User: The target is a helix-turn-helix domain-containing protein from Clostridia, possibly just one domain of it.

Target sequence: MEIYERIKRLRKNTLHLSQTEFGQRLGVSRSVIANIELNVLARPDQKEPLYKLICKEFHVNYDWLISGKGQPFSEDLEEDEYVRATAEIDIKDPKARRAIIDYWHLTNEDKELFWKFMDRFAKKEQED

Starting minibinder: SEAARRRRLRRQLREARAGGDVALLIELMGGDDDDYENEESVYSAADDVLRDLDILADEEEAAA

Backbone model:
Amino acid sequence: MEIYERIKRLRKNTLHLSQTEFGQRLGVSRSVIANIELNVLARPDQKEPLYKLICKEFHVNYDWLISGKGQPFSEDLEEDEYVRATAEIDIKDPKARRAIIDYWHLTNEDKELFWKFMDRFAKKEQED
Amino acid sequence: SEAARRRRLRRQLREARAGGDVALLIELMGGDDDDYENEESVYSAADDVLRDLDILADEEEAAA
């Protein structure tokens, strides 16, 4: 499997992003994404910086992207799930996205109150 | 070869573009329906791919 085939599978099948959405995360146009995935980008010196950016933005192992060896993501499965979940939330769940922003804006004191309150709900669910 | 694949792709895209075959253009470009708002955006995208293919063809000719 070639590099450009791995990029398409990463975008479409793993991250569930359109070419437009993938490009938005990387700061490039949909056309650049399409040309990379077709292996037709006219400026070949621009490919490697874009591959590195994909790996940085989506926490993908560079050696896997380039050679296909190893795993696409680190063995830290929680971080991998966080990257995939936040990408989906960003696009498909504006209510969850808003809730994350609201939590981030809480003072440390209010965050502590929030978690104390949530712990009470978690214990209550376990007792039913 | 990659040069042969690119020449076939360029030919296929030009033929589909000239014929107004929107569904084939989308298939050839590897996208899906939600990447495009209308037929005009599909045509614009195909023209972008063809521009890069033309540049690559010119560079190959110049290097020869």
């Amino acid at each position: 499997m070639e590099i450009y085939e791995r990029i398409k599978r990463l975008r479409k099948n793993t991250l569930h992003l359109s070419q437009t959405e993938f490009g938005q995360r990387l700061g490039v146009s949909r056309s650049v994404i399409a040309n990379i995935e077709l292996n037709v980008l006219a400026r070949p010196d621009q490919k490697e910086p874009l591959y590195k950016l994909i790996c940085k933005e989506f926490h993908v192992n560079y050696d896997w992207l380039i050679s296909g060896k190893g795993q696409p993501f680190s063995e830290d499965l929680e971080e991998d799930e966080y990257v995939r979940a936040t990408a989906e939330i960003d696009i498909k769940d504006p209510k969850a996205r808003r809730a994350i922003i609201d939590y981030w804006h809480l003072t440390n004191e209010d965050k502590e109150l929030f978690w104390k309150f949530m712990d009470r709900f978690a214990k209550k669910e376990q007792e039913d | 070869s990659e040069a042969a694949r690119r020449r076939r792709l360029r030919r296929q895209l030009r033929e589909a573009r000239a014929g107004g075959d929107v569904a084939l253009l989308i298939e050839l470009m590897g996208g899906d329906d939600d990447d495009y708002e209308n037929e005009e955006s599909v045509y614009s995208a195909a023209d972008d791919v063809l521009r890069d293919l033309d540049i690559l063809a010119d560079e190959e000719e110049a290097a020869a």

Model: Every structure described here, and every gain, loss or tie in binding, is a computational estimate rather than a measurement.

User: In the first round, is the binder's L28->P + D35->Y variant predicted to bind the target more strongly?

Model: No, it appears comparable, so the starting design remains the running best. The binder's loop residue D35 hydrogen-bonds to target S18, T20 and the Q19 and T20 backbone, whereas tyrosine finds no lasting partner. Nearby, binder D34 gains a hydrogen bond to target S18 and binder D33 a salt bridge to target R11, which may compensate. Position 28, in helix 2, only grazes target L38 either way.

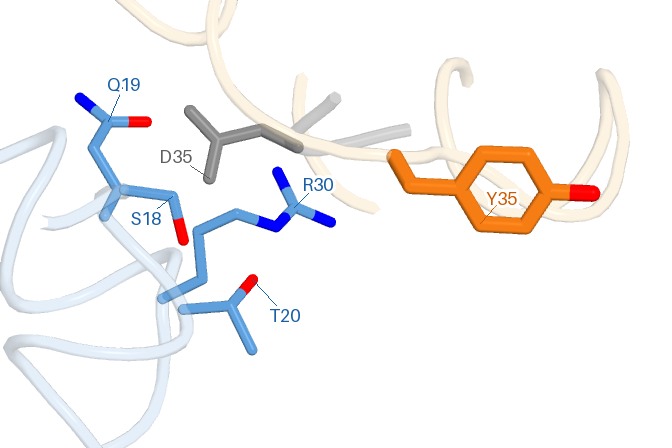
D35->Y near target S18, Q19, T20 and R30, with the old side chain gray, the new one orange and target residues blue. The close-ups each come from a single predicted structure, whose polar contacts are dashed; the text follows the consensus of the predictions, so the two can differ.

User: Does R5->M + R6->F sacrifice predicted binding strength?

Model: Yes, predicted strength is sacrificed, and the binder can no longer be placed reliably. Both helix 1 arginines donate hydrogen bonds to the target backbone, R5 at L38 and N39, and R6 at N39. Neither methionine nor phenylalanine has a side-chain donor, which may explain the loss.

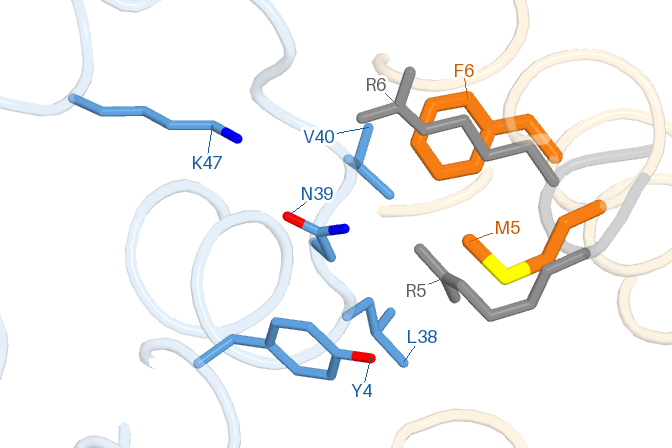
R5->M + R6->F near target Y4, L38, N39, V40 and K47.

User: Is the L9->Y + D32->Y variant a poorer binder in the model than the running best?

Model: Yes, it is predicted to be poorer, with an uncertain binding position. L9 in helix 1 rests against target L38, while D32 in the loop merely brushes target K12. A bulky tyrosine may fit poorly between the two helices, though either substitution could be responsible.

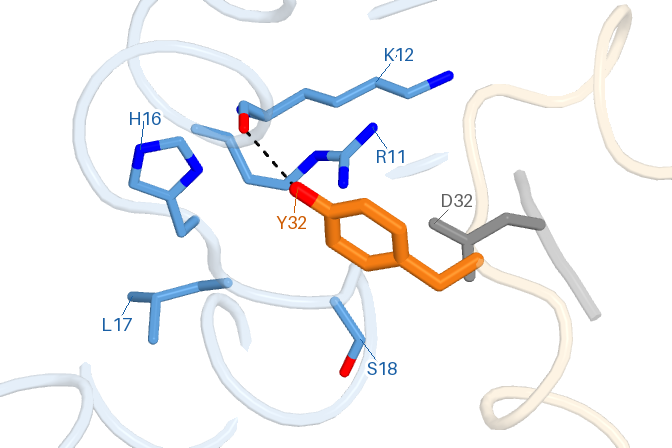
D32->Y near target R11, K12, H16, L17 and S18.

User: Would you keep the L9->V + M29->L variant or drop it?

Model: Drop it; predicted binding suffers and no dependable complex emerges. Valine is shorter than the binder's L9 and might not reach target L38. M29, in helix 2, lies only loosely against target Q19, A34 and L38, and its share of the loss is unknown.

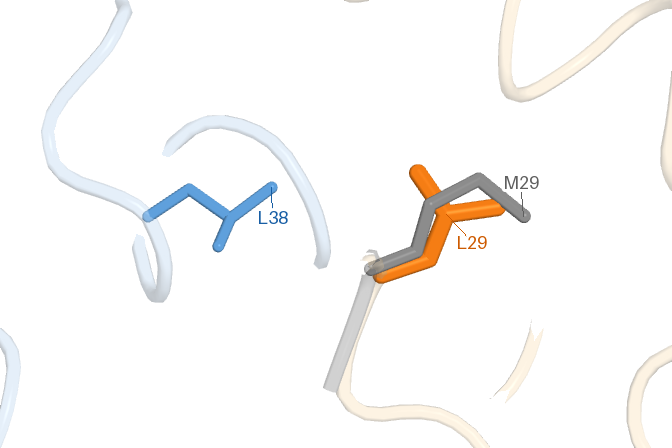
M29->L near target L38.

User: If the R5->K + L9->R variant were made, would it lose grip on the target?

Model: Yes, its grip is expected to loosen, and its placement is doubtful. Lysine keeps R5's charge but lacks the broad guanidinium group that can span neighboring backbone carbonyls. Arginine at position 9 also puts a charge where leucine meets the nonpolar target L38. Either could hurt.

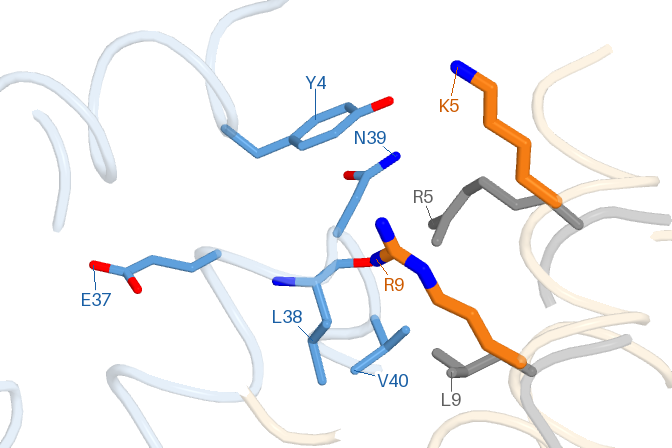
R5->K + L9->R near target Y4, E37, L38, N39 and V40.

User: Will Y36->I + D52->I let the binder engage the target more strongly?

Model: No, less strongly by prediction, with no trustworthy arrangement to inspect. Y36 in the loop lies against target R30 and hydrogen-bonds to it, while D52 in helix 3 hydrogen-bonds to target N35 and touches A42. Isoleucine offers neither an aromatic face nor a polar tip, so the pair may give up too much.

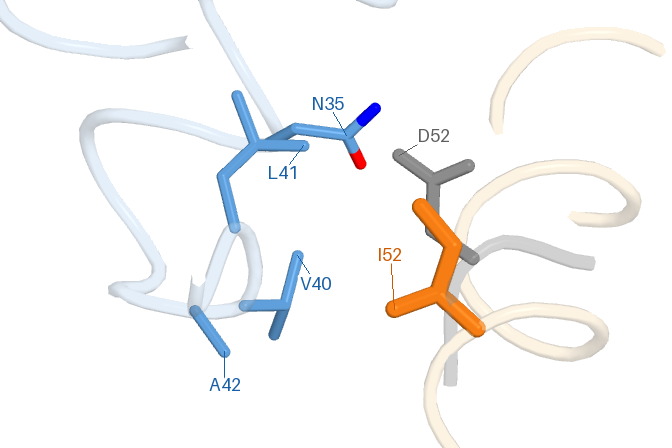
D52->I near target N35, V40, L41 and A42.

User: Is the D34->N + D35->I variant predicted to bind more strongly?

Model: No, it appears to bind more weakly, and its pose is unresolved. Isoleucine cannot reproduce D35's side-chain hydrogen bonds around target S18, Q19 and T20. Losing those is tolerated in the first round, where binder D34 steps in at target S18, so neutralizing D34 as well may remove a fallback.

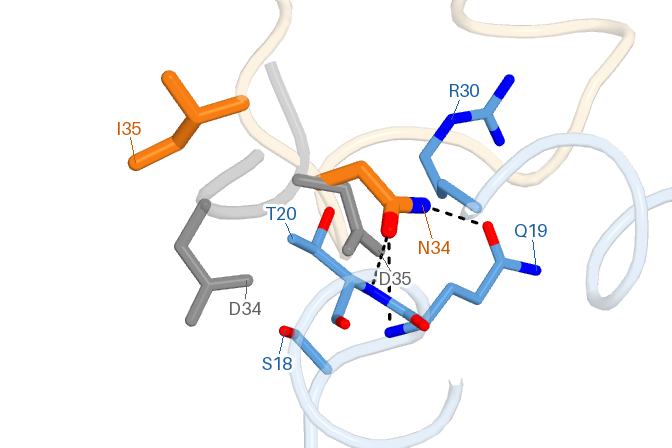
D34->N + D35->I near target S18, Q19, T20 and R30.

User: Does R5->A + A45->S sacrifice binding strength?

Model: Yes, the model predicts a loss and cannot settle on a placement. Alanine removes the side chain that reaches the backbone of target L38 and N39. A45, in helix 3, hardly meets target R30, so the missing arginine seems the likelier cause, although it is not tested alone.

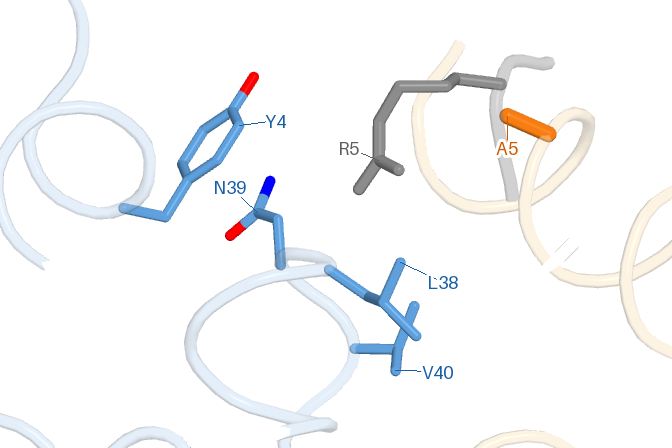
R5->A near target Y4, L38, N39 and V40.

User: Is the A45->V + D52->Q variant a poorer binder than the running best?

Model: No, it is predicted to be a better binder and becomes the running best. Valine turns a glancing contact with target R30 into a snug one. Glutamine gives up D52's hydrogen bond to target N35, but lies against target V40 and bonds to the A42 backbone. Its longer, neutral side chain may suit this largely nonpolar patch, though the credit cannot be divided.

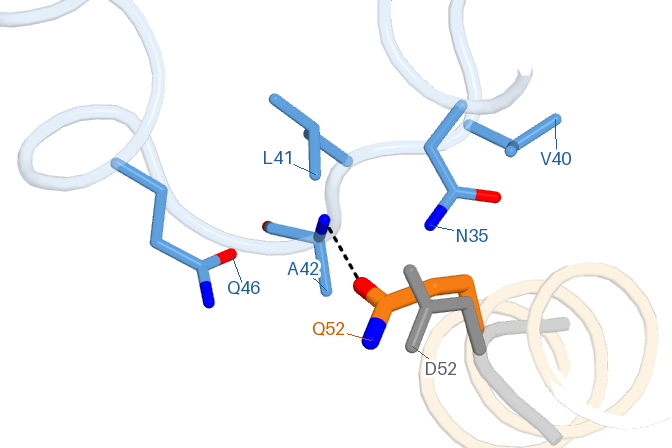
D52->Q near target N35, V40, L41, A42 and Q46.

User: Would you keep R5->T + V45->Y or drop it?

Model: Drop it; computed binding suffers and the docking becomes unreliable. Threonine is probably too short to replace R5's hydrogen bond to the target L38 backbone. Tyrosine is far larger than V45 and could crowd the space beside target R30.

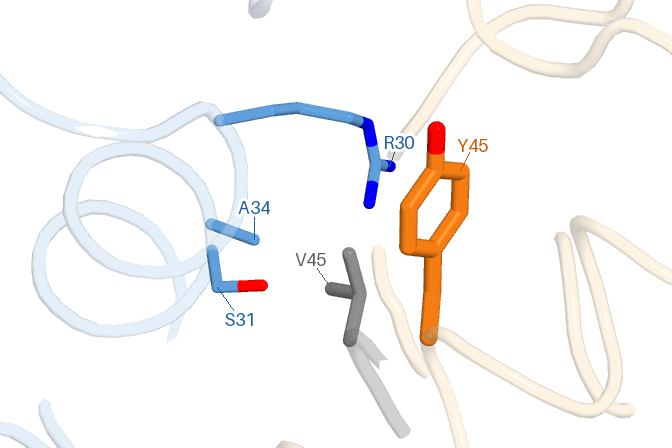
V45->Y near target R30, S31 and A34.

User: If the G31->A + L56->V variant were made, would it lose grip?

Model: No, its modelled grip tightens, and both substitutions join the running best. A31 in the loop only skims target Q19, while V56 in helix 3 keeps leucine's contact with target A42 but loses V40. These local changes don't explain the gain. It may come from elsewhere: binder E2 now touches and hydrogen-bonds to target Y4, and binder Q52 reaches target L41, although binder D35 sits less closely against target S18 and Q19.

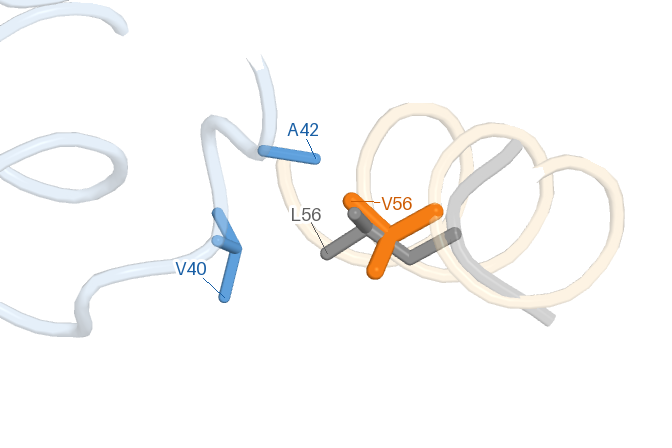
L56->V near target V40 and A42.

User: Will M29->L + V45->G let the binder engage more strongly?

Model: No, less strongly in the prediction. L29 keeps the backbone hydrogen bond that M29 now makes to target Q19, but loses contact with target L38. Glycine gives up valine's contact with target R30. The loop gains some hydrogen bonds, yet helix 3 loses contact at target S31, N35 and L41, so poorer seating of that helix may be the cost.

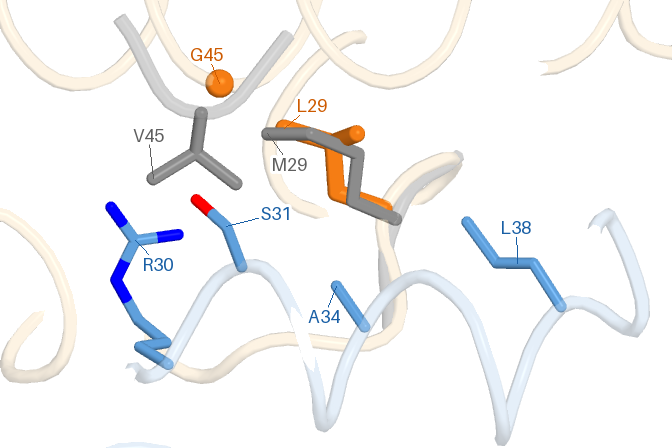
M29->L + V45->G near target R30, S31, A34 and L38.

User: Is the E2->A + R5->E variant predicted to bind more strongly?

Model: No, it appears to bind more weakly. Binder E2 hydrogen-bonds to target Y4 and N39, and R5 to the target L38 and N39 backbone. All these bonds disappear, leaving only faint contacts. Glutamate cannot donate to backbone carbonyls as arginine does, so helix 1 probably loses its polar anchor.

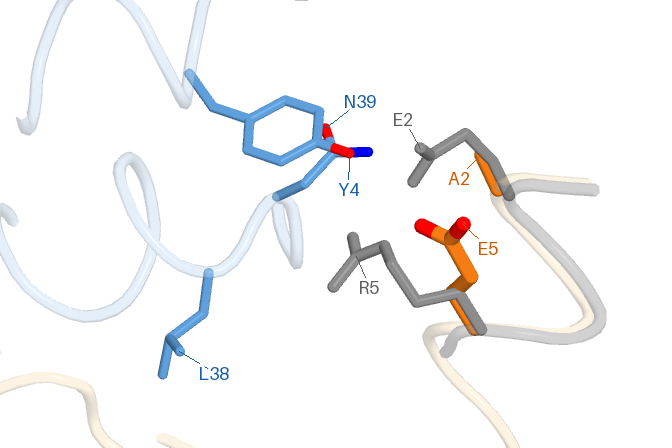
E2->A + R5->E near target Y4, L38 and N39.

User: Does D48->Y + V49->L sacrifice binding strength?

Model: Yes, predicted strength drops. Tyrosine trades D48's hydrogen bond to target S31 for one to N35, and leucine meets target A34 and N35 instead of valine's partner, L38. Meanwhile binder Q52 loses its close contacts with target N35, V40 and L41. The larger pair may be pushing that part of helix 3 away.

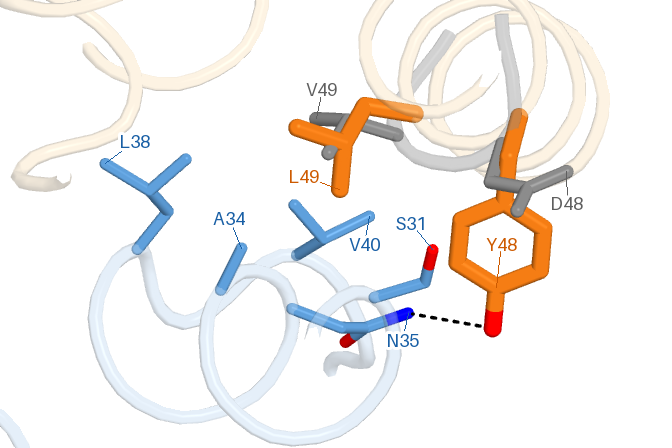
D48->Y + V49->L near target S31, A34, N35, L38 and V40.

User: Is the M29->L + L53->I + E59->M variant a poorer binder than the running best?

Model: No, it is computed to be better, and all three are carried forward. Near the end of helix 3, E59 scarcely reaches target A42 and R43, whereas methionine settles against both. I53 keeps leucine's contact with target V40. L29 again loses target L38, while binder D35 regains close contact with target S18 and Q19. Methionine's added nonpolar contact is a plausible contributor, but nothing isolates it.

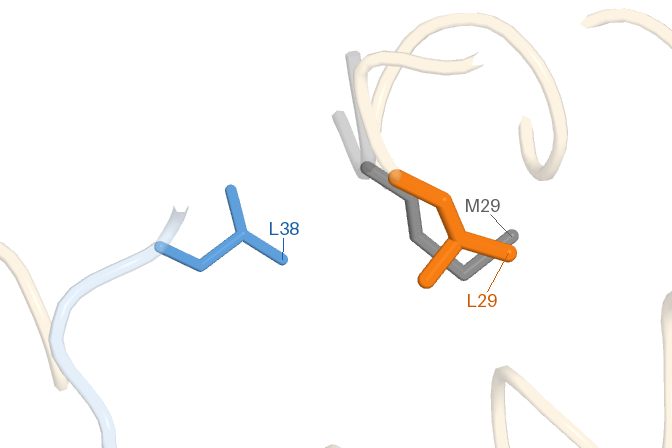
M29->L near target L38.

User: Would you keep E2->V + R6->F or drop it?

Model: Drop it; predicted binding suffers badly. Valine loses E2's hydrogen bonds to target Y4 and N39 and finds no replacement. Phenylalanine sits closer against target N39 than R6 does, but binder R5 loses its bond to that residue's backbone. The added ring contact apparently cannot make up for the broken polar network.

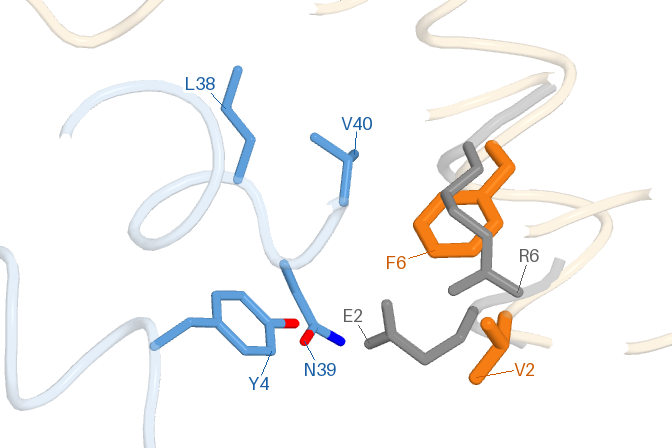
E2->V + R6->F near target Y4, L38, N39 and V40.

User: If the R5->E + I53->L + V56->L variant were made, would it lose grip?

Model: Yes, its grip is predicted to loosen sharply. Both leucines touch target V40, and L56 also meets A42, although binder M59 loses A42. In helix 1, E5 loses arginine's backbone bonds, and binder E2 lets go of target Y4 and N39. Since both leucines are present in earlier running bests, the charge reversal is the main suspect.

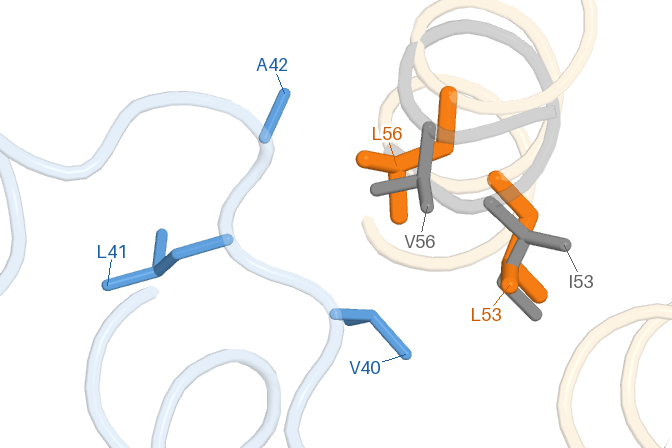
I53->L + V56->L near target V40, L41 and A42.

User: Will Y36->F + V45->G let the binder engage more strongly?

Model: Yes, more strongly by prediction, making this the running best. Y36 has by now drifted to the edge of target R30, and phenylalanine lies firmly against it. Glycine gives up valine's current contact with target S31, and binder D32 loses a salt bridge to target R11. V45->G fares worse alongside M29->L with tyrosine at 36, so its value may depend on context, perhaps by leaving room for the phenylalanine.

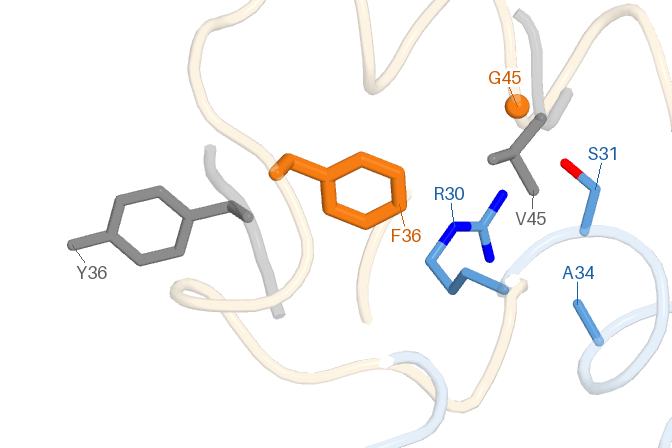
Y36->F + V45->G near target R30, S31 and A34.

User: Is the E40->Q + M59->L variant predicted to bind more strongly?

Model: No, it appears comparable, and the running best is unchanged. Binder position 40, in helix 3, has no persistent target partner with either side chain. Leucine touches target A42 just as methionine does, suggesting that either nonpolar residue serves.

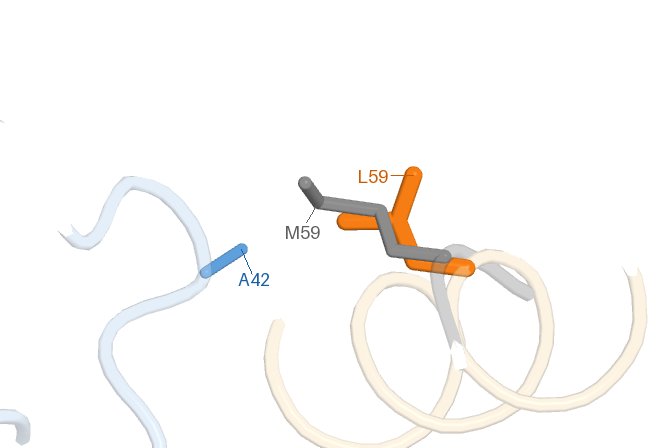
M59->L near target A42.

User: Which design is best overall?

Model: The one carrying M29->L + G31->A + Y36->F + A45->G + D52->Q + L53->I + L56->V + E59->M. It is predicted to bind far better than the start, with a confidently modelled interface.

Final sequence: SEAARRRRLRRQLREARAGGDVALLIELLGADDDDFENEESVYSGADDVLRQIDIVADMEEAAA

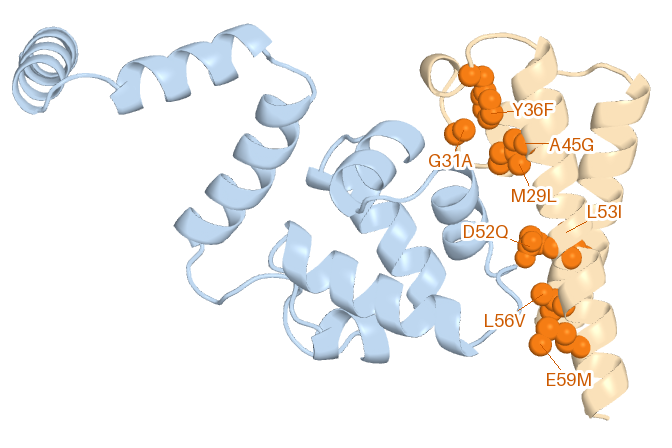
The whole final complex, with the target pale blue, the binder pale orange and side chains that differ from the start as orange spheres.

User: What does this target want from a binder?

Model: The predictions favor a polar anchor on helix 1, with binder E2 hydrogen-bonding to target Y4 and N39, and R5 to target Y4 and the L38 and N39 backbone. Beside it, they favor leucine at binder position 9 against target L38. Every variant replacing E2, R5, R6 or L9 fares worse, though always with another substitution present.

In the loop, they favor an aspartate, D35, bonding around target S18, Q19 and T20, and an aromatic ring, F36, against target R30. Neighboring aspartates may sometimes stand in for D35.

Along helix 3, they favor a small residue at 45, D48 bonding to target N35, and V49 against target L38. Beyond these, neutral Q52 and nonpolar I53, I55, V56 and M59 cover target V40 and A42, with leucine apparently just as suitable at 59.

The predictions argue against stripping helix 1 of its hydrogen bonds, reversing the charge at 5, removing D34 and D35 together, or adding bulk such as tyrosine at 45 or larger residues at both 48 and 49.